Editing a minibinder against a bacterial STAS/SEC14 domain-containing protein

The target was a bacterial STAS/SEC14 domain-containing protein: MITHKLSFGEITLLQEDIAEVIVNDRVEFNLEMVAEYHEFLINKMKCLFSLLINKLNSYTYTFEAQQHLATLTDINAMAVVSYSNITELTTKSLIQVPREINWKIKIFNEREVALQWLQDQQQLRLME

We started from this minibinder: MSEEYDRIFAEARETFLDSEKEDSVDLFLKALSLVGQAIDIAAEYGSEVGIQAGIELFFHFNSF

Backbone model:
Amino acid sequence: MITHKLSFGEITLLQEDIAEVIVNDRVEFNLEMVAEYHEFLINKMKCLFSLLINKLNSYTYTFEAQQHLATLTDINAMAVVSYSNITELTTKSLIQVPREINWKIKIFNEREVALQWLQDQQQLRLME
Amino acid sequence: MSEEYDRIFAEARETFLDSEKEDSVDLFLKALSLVGQAIDIAAEYGSEVGIQAGIELFFHFNSF
């Protein structure tokens, strides 16, 4: 496993088609960071890939970044690991916002359960 | 946007981040109150500006 440092945090390739994303504490994620993030994923990951979004830290997005985040059609599934009730609340609210791309996304409170779910999602995709 | 808007927005953001770290409903509600104050200031520039600011502030705190 290799961990890559980016301007906003770290991305670890857990396997060729699953990456773990950890954003640094108190980051304000902007459009430049979205571009950096998406360029990294396109160049490094086997398509289609899934994301383990591990919310170890607290951070926010600019409005523009939020609108463009995770708009890659190369993304199969996203698992969000939440460690507080407030984080879970805000993440659930975000998932309910209508979007042109329907995310296959689920919230977990344990990293290993989230990872297993993503591995199952990647296996199901390969059978389709 | 004004210096007052920017200051209140920054305070709202910091309060929200603290609410997640502390798992505190009280801090979360304070952050929402500060968002409301920022929206009131933005609305002084016109109703459309106030509405757009409200949308932006709402989404700023509700991201994964």
């Amino acid at each position: 496993m290799i961990t890559h440092k980016l301007s906003f945090g770290e991305i670890t390739l857990l396997q060729e088609d699953i990456a773990e994303v950890i954003v640094n504490d108190r980051v304000e994620f902007n459009l430049e960071m979205v571009a950096e993030y998406h360029e990294f994923l396109i160049n490094k990951m086997k398509c289609l890939f899934s994301l383990l979004i591990n919310k170890l830290n607290s951070y926010t997005y600019t409005f523009e970044a939020q609108q463009h985040l995770a708009t890659l059609t190369d993304i199969n599934a996203m698992a969000v690991v939440s460690y507080s009730n407030i984080t879970e609340l805000t993440t659930k609210s975000l998932i309910q916002v209508p979007r042109e791309i329907n995310w296959k996304i689920k919230i977990f409170n344990e990293r290993e359960v989230a990872l297993q779910w993503l591995q199952d999602q990647q296996q199901l995709r390969l059978m389709e | 946007m004004s210096e007052e808007y920017d200051r209140i927005f920054a305070e709202a953001r910091e309060t929200f981040l603290d609410s997640e770290k502390e798992d505190s409903v009280d801090l979360f509600l304070k952050a929402l109150s500060l968002v409301g104050q920022a929206i009131d200031i933005a609305a002084e520039y016109g109703s459309e500006v106030g509405i757009q600011a409200g949308i932006e502030l709402f989404f700023h705190f509700n991201s994964f």

Every structure and binding effect here is a model prediction, and experiments might show something different.

Our first candidate was G54A, which was predicted to perform better against the target than the starting design. Neither residue at this helix 3 position made steady contact, but the binder's F58 now rested on target V97. Alanine favors helices more than glycine does, so it may have steadied this one. The candidate became the template, our best design so far and the base for further edits.

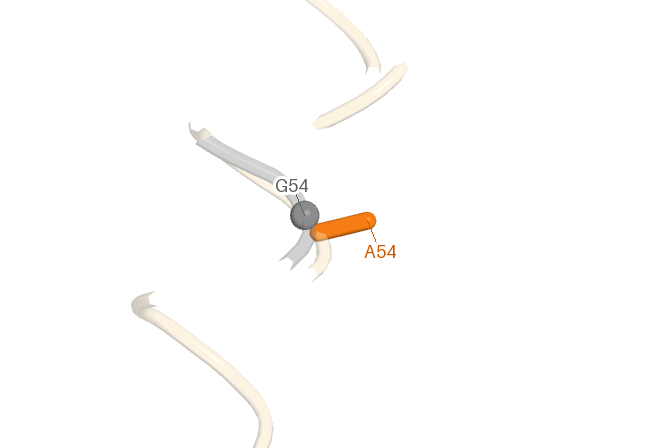
G54A, with no target residue close enough to draw; close-ups show old side chains in gray, new ones in orange and target residues in blue. Only one of the repeated predictions is pictured each time, with dashes for its possible hydrogen bonds; some don't hold up in repeat predictions, and the text doesn't count them.

With L17I/K21R, in helix 1, and V25I, in helix 2, predicted binding came out weaker than for the template. Isoleucine kept leucine's contacts with target R26 and S58 but lost Y59. The new arginine paired with target D25, yet also brought positive charge near target R26. Either change could have hurt, and we kept the template.

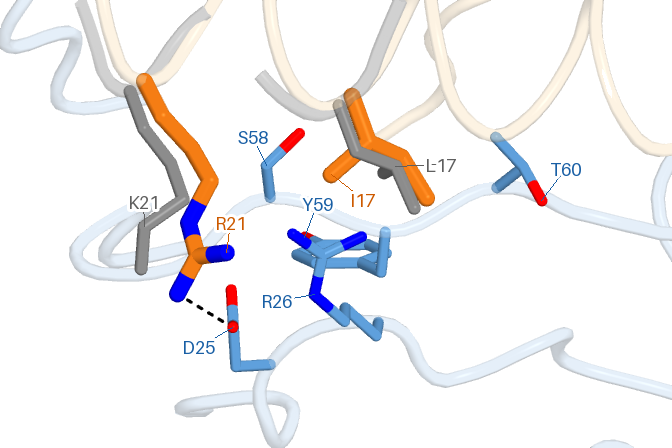
L17I and K21R beside target D25, R26, S58, Y59 and T60.

Once T15I/V25E/A53V was engineered in, the target was expected to find the binder a tighter partner. Binder positions 15 and 53 had no steady contact, and 25 only grazed target I86, before and after. Elsewhere, the binder's F58 gained target S93 while its I55 eased off target F63. The benefit may have been indirect, and all three edits went into the template.

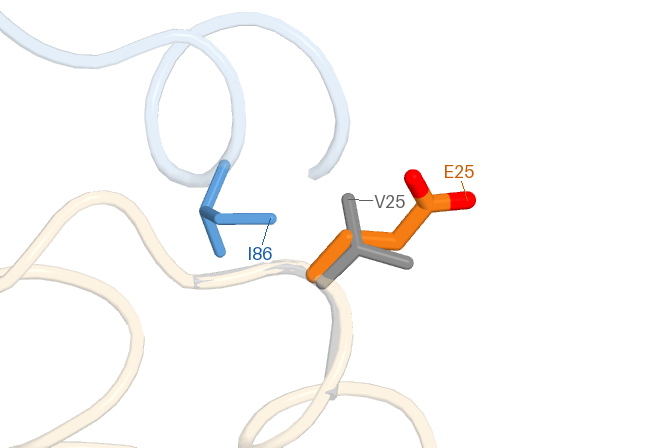
V25E beside target I86.

When F9I was introduced into helix 1, predicted binding declined sharply. The phenylalanine had only brushed target E28, but without it, the binder's F58 lost target S93 and V97, and its F59 lost target F63. Perhaps the ring supported the binder's own fold, and so the placement of helix 3. The template kept F9.

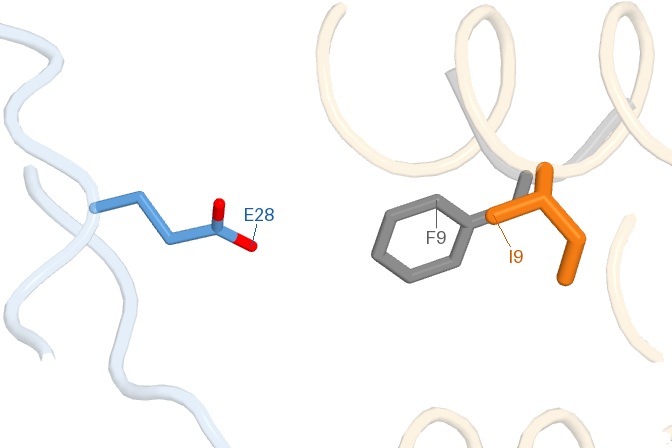
F9I near target E28.

Against the target, the I55F/F59V/S63V variant was predicted to perform far worse than the template. Binder position 55 stayed marginal. In helix 3, F59 had lain against target F63, Q66, L94 and V97, and the smaller valine missed the last two. In the tail, S63 had hydrogen-bonded to target K55 and T91, whereas valine merely skimmed target S93. Both losses plausibly mattered, and none of the edits was kept.

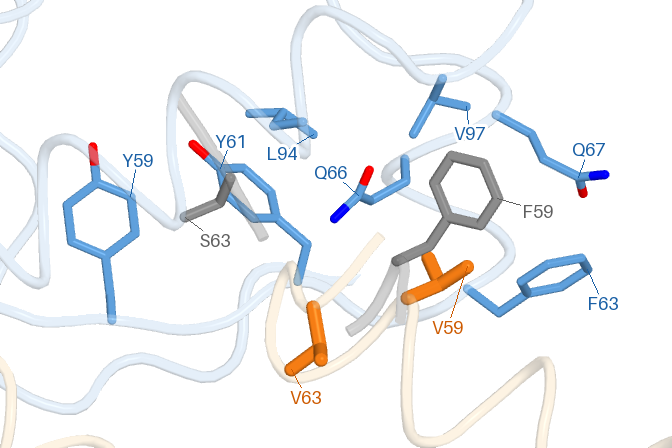
F59V and S63V among target Y59, Y61, F63, Q66, Q67, L94 and V97.

With H60Y, in helix 3, computed binding came out about equal to the template's. Like histidine, tyrosine hydrogen-bonded to target E28 and T60 and leaned on target Y61, and it also reached T62. Either polar ring seemed to suit this site, and the template retained histidine.

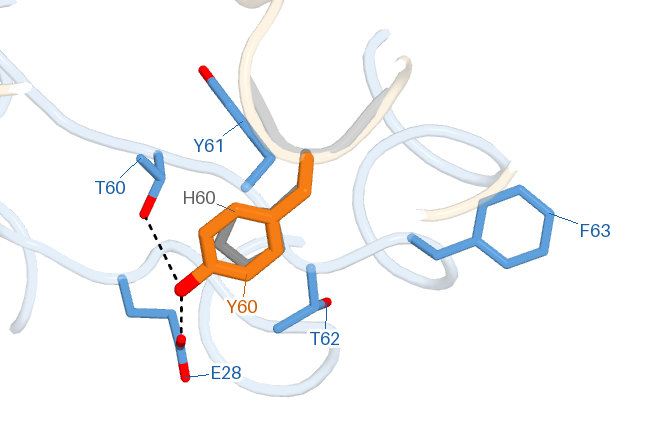
H60Y with target E28, T60, Y61, T62 and F63.

Engineering in D23E/S24N/E25A/E56M made for a much looser predicted partner. In the loop after helix 1, glutamate preserved aspartate's hydrogen bonds to target N85 and I86, and methionine at binder position 56 still touched target F63. However, the binder's E20 lost its backbone bond to target S84, its F28 left target L89, and its H60 lost a backbone bond to target Y61. We could not single out a cause, and the template stood.

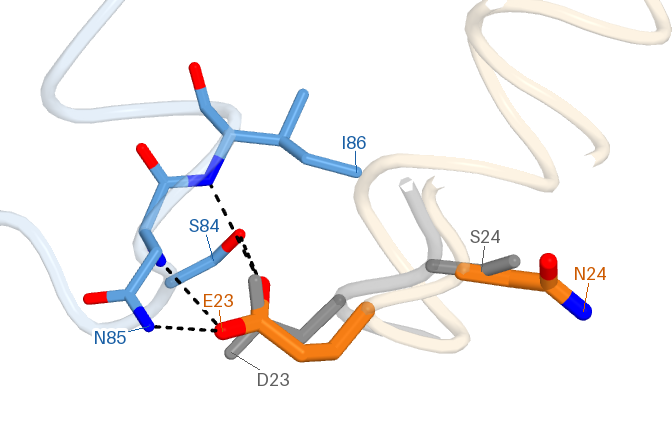
D23E and S24N beside target S84, N85 and I86.

When S19M/D23L/S24G/F61H was introduced, predicted binding fell steeply, and the binder could not be placed reliably. Its D23 had hydrogen-bonded to the target's backbone at N85 and I86, which a leucine side chain cannot do. That was one possible cause, but its F61, which had rested on target T60, changed too. We dropped the set.

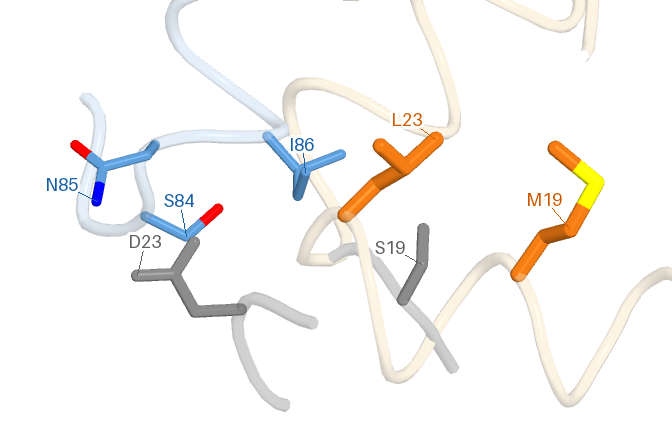
D23L and S19M, laid onto the earlier design's pose, near target S84, N85 and I86.

The E20S variant was predicted to perform far worse against the target than the template. From helix 1, glutamate had hydrogen-bonded to target S58 and T87 and nestled against I86. Serine kept only the backbone bond to target S84, presumably being too short to reach those hydroxyls. E20 stayed.

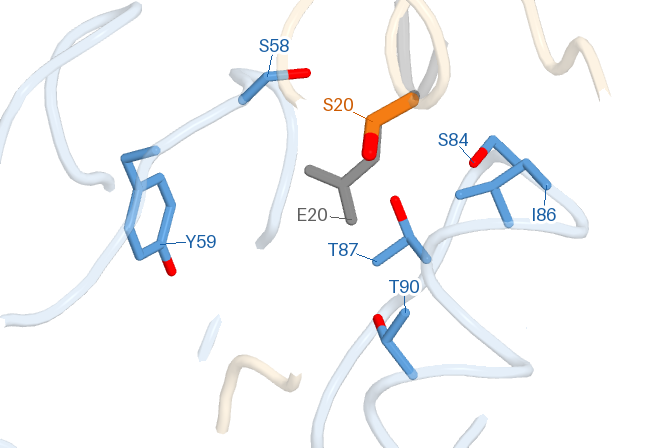
E20S among target S58, Y59, S84, I86, T87 and T90.

With E20V/D23W/F59Y, computed binding came out much weaker, with no dependable arrangement of the complex. The binder lost both carboxylates that had bonded to the target around S84 to T87, and added a hydroxyl to a ring lying against target L94 and V97. Any of these might have contributed, and the template was unchanged.

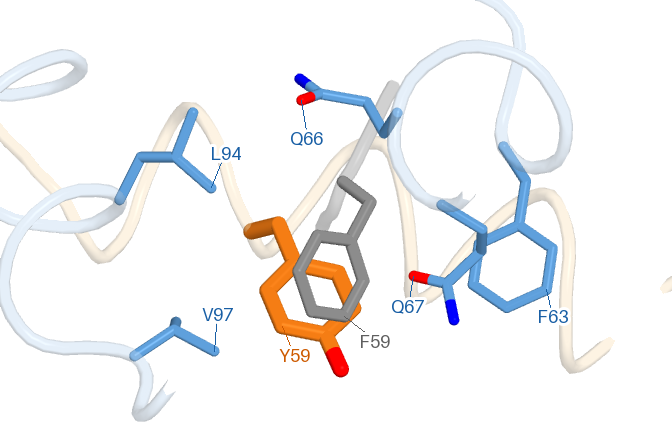
F59Y, laid onto the earlier design's pose, with target F63, Q66, Q67, L94 and V97.

With I8T/E22N/F28Y/V35I built in, the target was expected to find the binder a tighter partner. Of these binder positions, only 28, in helix 2, made steady contact, and tyrosine sat on target I86 and L89 just as phenylalanine had. The binder's N62 newly touched target S93, but the contacts did little to explain the gain. All four edits joined the template.

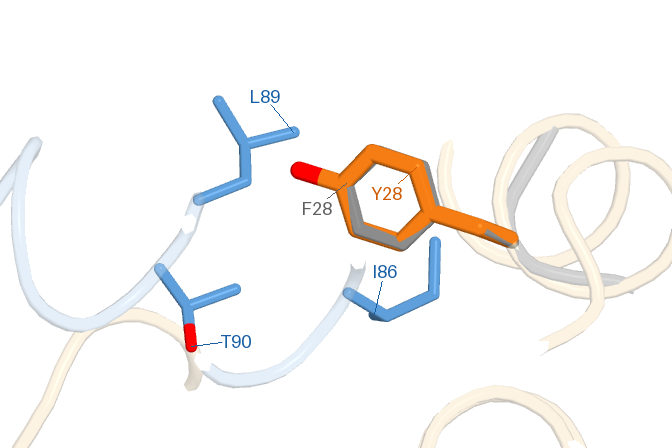
F28Y beside target I86, L89 and T90.

When L17E was introduced, predicted binding dropped sharply, and no convincing pose emerged. Leucine had been tucked against target R26, S58 and Y59. Despite the nearby arginine, this spot apparently needed a nonpolar side chain, perhaps because burying a charge is costly. We kept leucine.

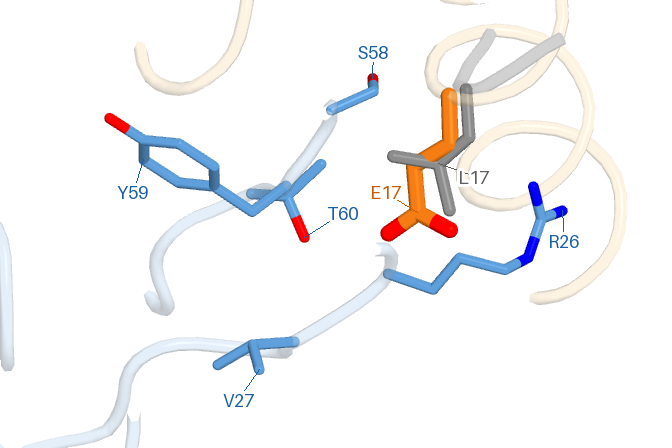
L17E, laid onto the earlier design's pose, among target R26, V27, S58, Y59 and T60.

Against the target, the E56F variant was predicted to do much worse than the template. The new ring in helix 3 kept glutamate's contact with target F63 and added Q66. However, the binder's F58 came away from target S93 and V97, and its L17 lost a backbone bond to target S58. The ring may have nudged the binder out of place, and it was not retained.

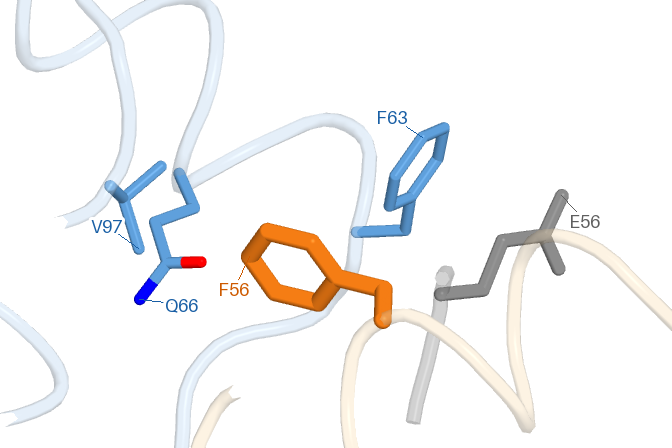
E56F beside target F63, Q66 and V97.

With R13V/E20M/F59L, computed binding came out far weaker, and the binder's position was uncertain. In helix 1, R13 had hydrogen-bonded to target T60 and the backbone of R26 and V27, while E20 had bonded to target S58, T87 and T90. Nonpolar side chains could replace neither network, and binder position 59 lost its ring as well. The blame could not be divided, and the template remained.

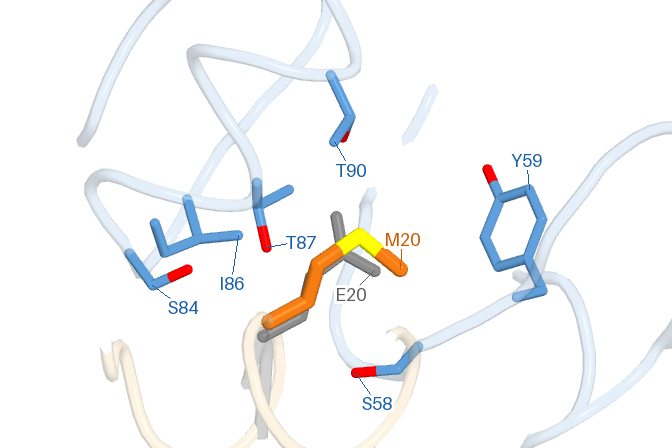
E20M among target S58, Y59, S84, I86, T87 and T90.

Engineering F64E into the binder gave the target a far looser predicted partner. This last residue had filled a hydrophobic pocket lined by target M78, V80, L94, I95, W103 and I105. Glutamate made no lasting contact and the whole pose shifted, suggesting that the ring had served as an anchor. The template kept F64.

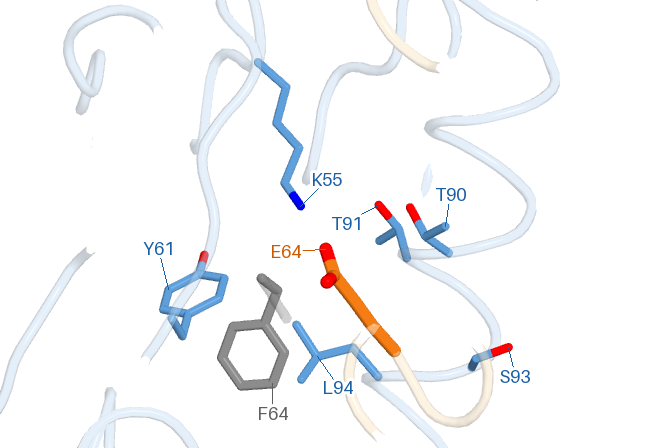
F64E, with the old binder laid onto the new pose, near target K55, Y61, T90, T91, S93 and L94.

When L17F was introduced, predicted binding held steady. Phenylalanine covered target R26, S58 and Y59, as leucine had, and added T60, while the binder's D18 lost its salt bridge to target R26. The site seemed to accept a larger hydrophobic group without rewarding it, so leucine stayed.

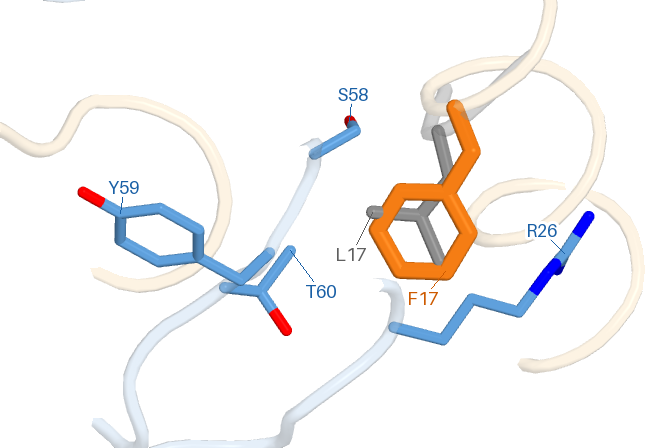
L17F against target R26, S58, Y59 and T60.

The I15T/Y28F/I35V/A54G variant, which undid four earlier edits, was predicted to perform far worse than the template. Binder positions 15, 35 and 54 had no steady contact either way, and F28 still lay on target I86 and L89, now adding T90. Yet the binder's K21 lost its salt bridge to target D25, and its N62 left target S93. Residues away from the interface probably helped shape it, so the earlier edits were retained.

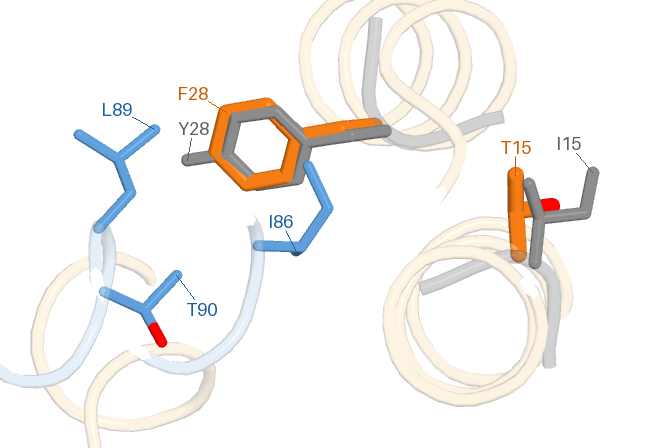
Y28F and I15T, with target I86, L89 and T90.

With E14Q/F59R/F64Y, computed binding came out much weaker than for the template. In the binder, Q14 gave up glutamate's salt bridge to target R26, and R59 lost phenylalanine's contacts with target L94 and V97. Y64 stayed in the pocket but traded target V80 and I95 for I53 and L69. No edit could be blamed alone, and none was kept.

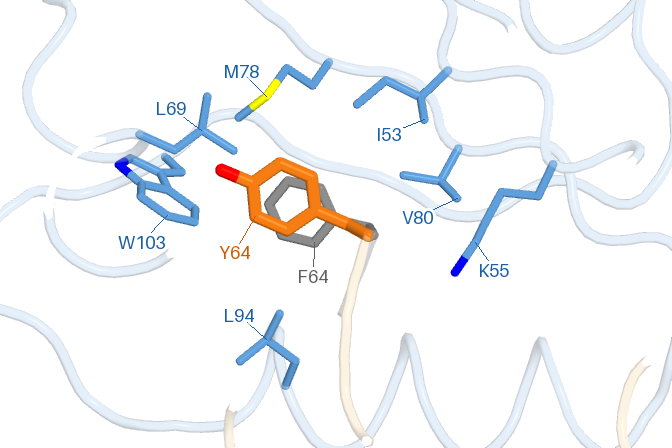
F64Y among target I53, K55, L69, M78, V80, L94 and W103.

The best design, predicted to bind far better than the start and with a confidently modelled interface, carried I8T/T15I/E22N/V25E/F28Y/V35I/A53V/G54A: MSEEYDRTFAEAREIFLDSEKNDSEDLYLKALSLIGQAIDIAAEYGSEVGIQVAIELFFHFNSF

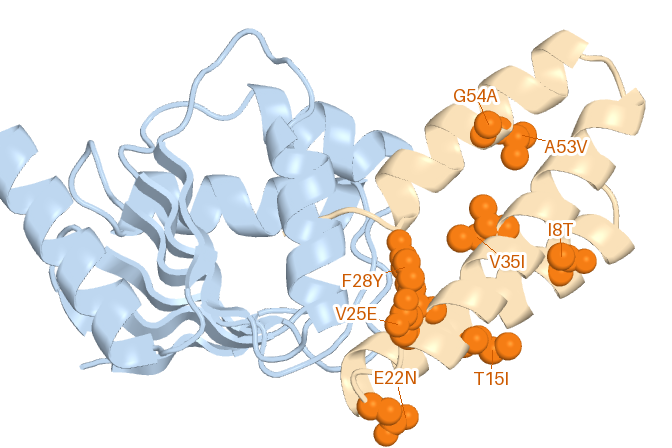
The final complex, with the target in pale blue, the binder in pale orange and side chains that differ from the start as orange spheres.

So what did this target want? The predictions favored phenylalanine at binder position 64 for the pocket around target L94 and W103, and glutamate at 20 for the hydroxyls of target S58, T87 and T90. They favored leucine or phenylalanine at binder position 17, against target R26 and Y59, and histidine or tyrosine at 60, beside target E28 and T60. They also supported keeping the binder's R13 and D23 for bonding to the target's backbone, and its F59 for covering target L94 and V97, though these were changed only alongside other edits.

The predictions disfavored a negative charge at binder position 17 or 64, a short side chain at 20, phenylalanine at 56 and isoleucine in place of F9. The computed gains came from leaving the main contacts intact and editing mostly positions that made little or no contact with the target.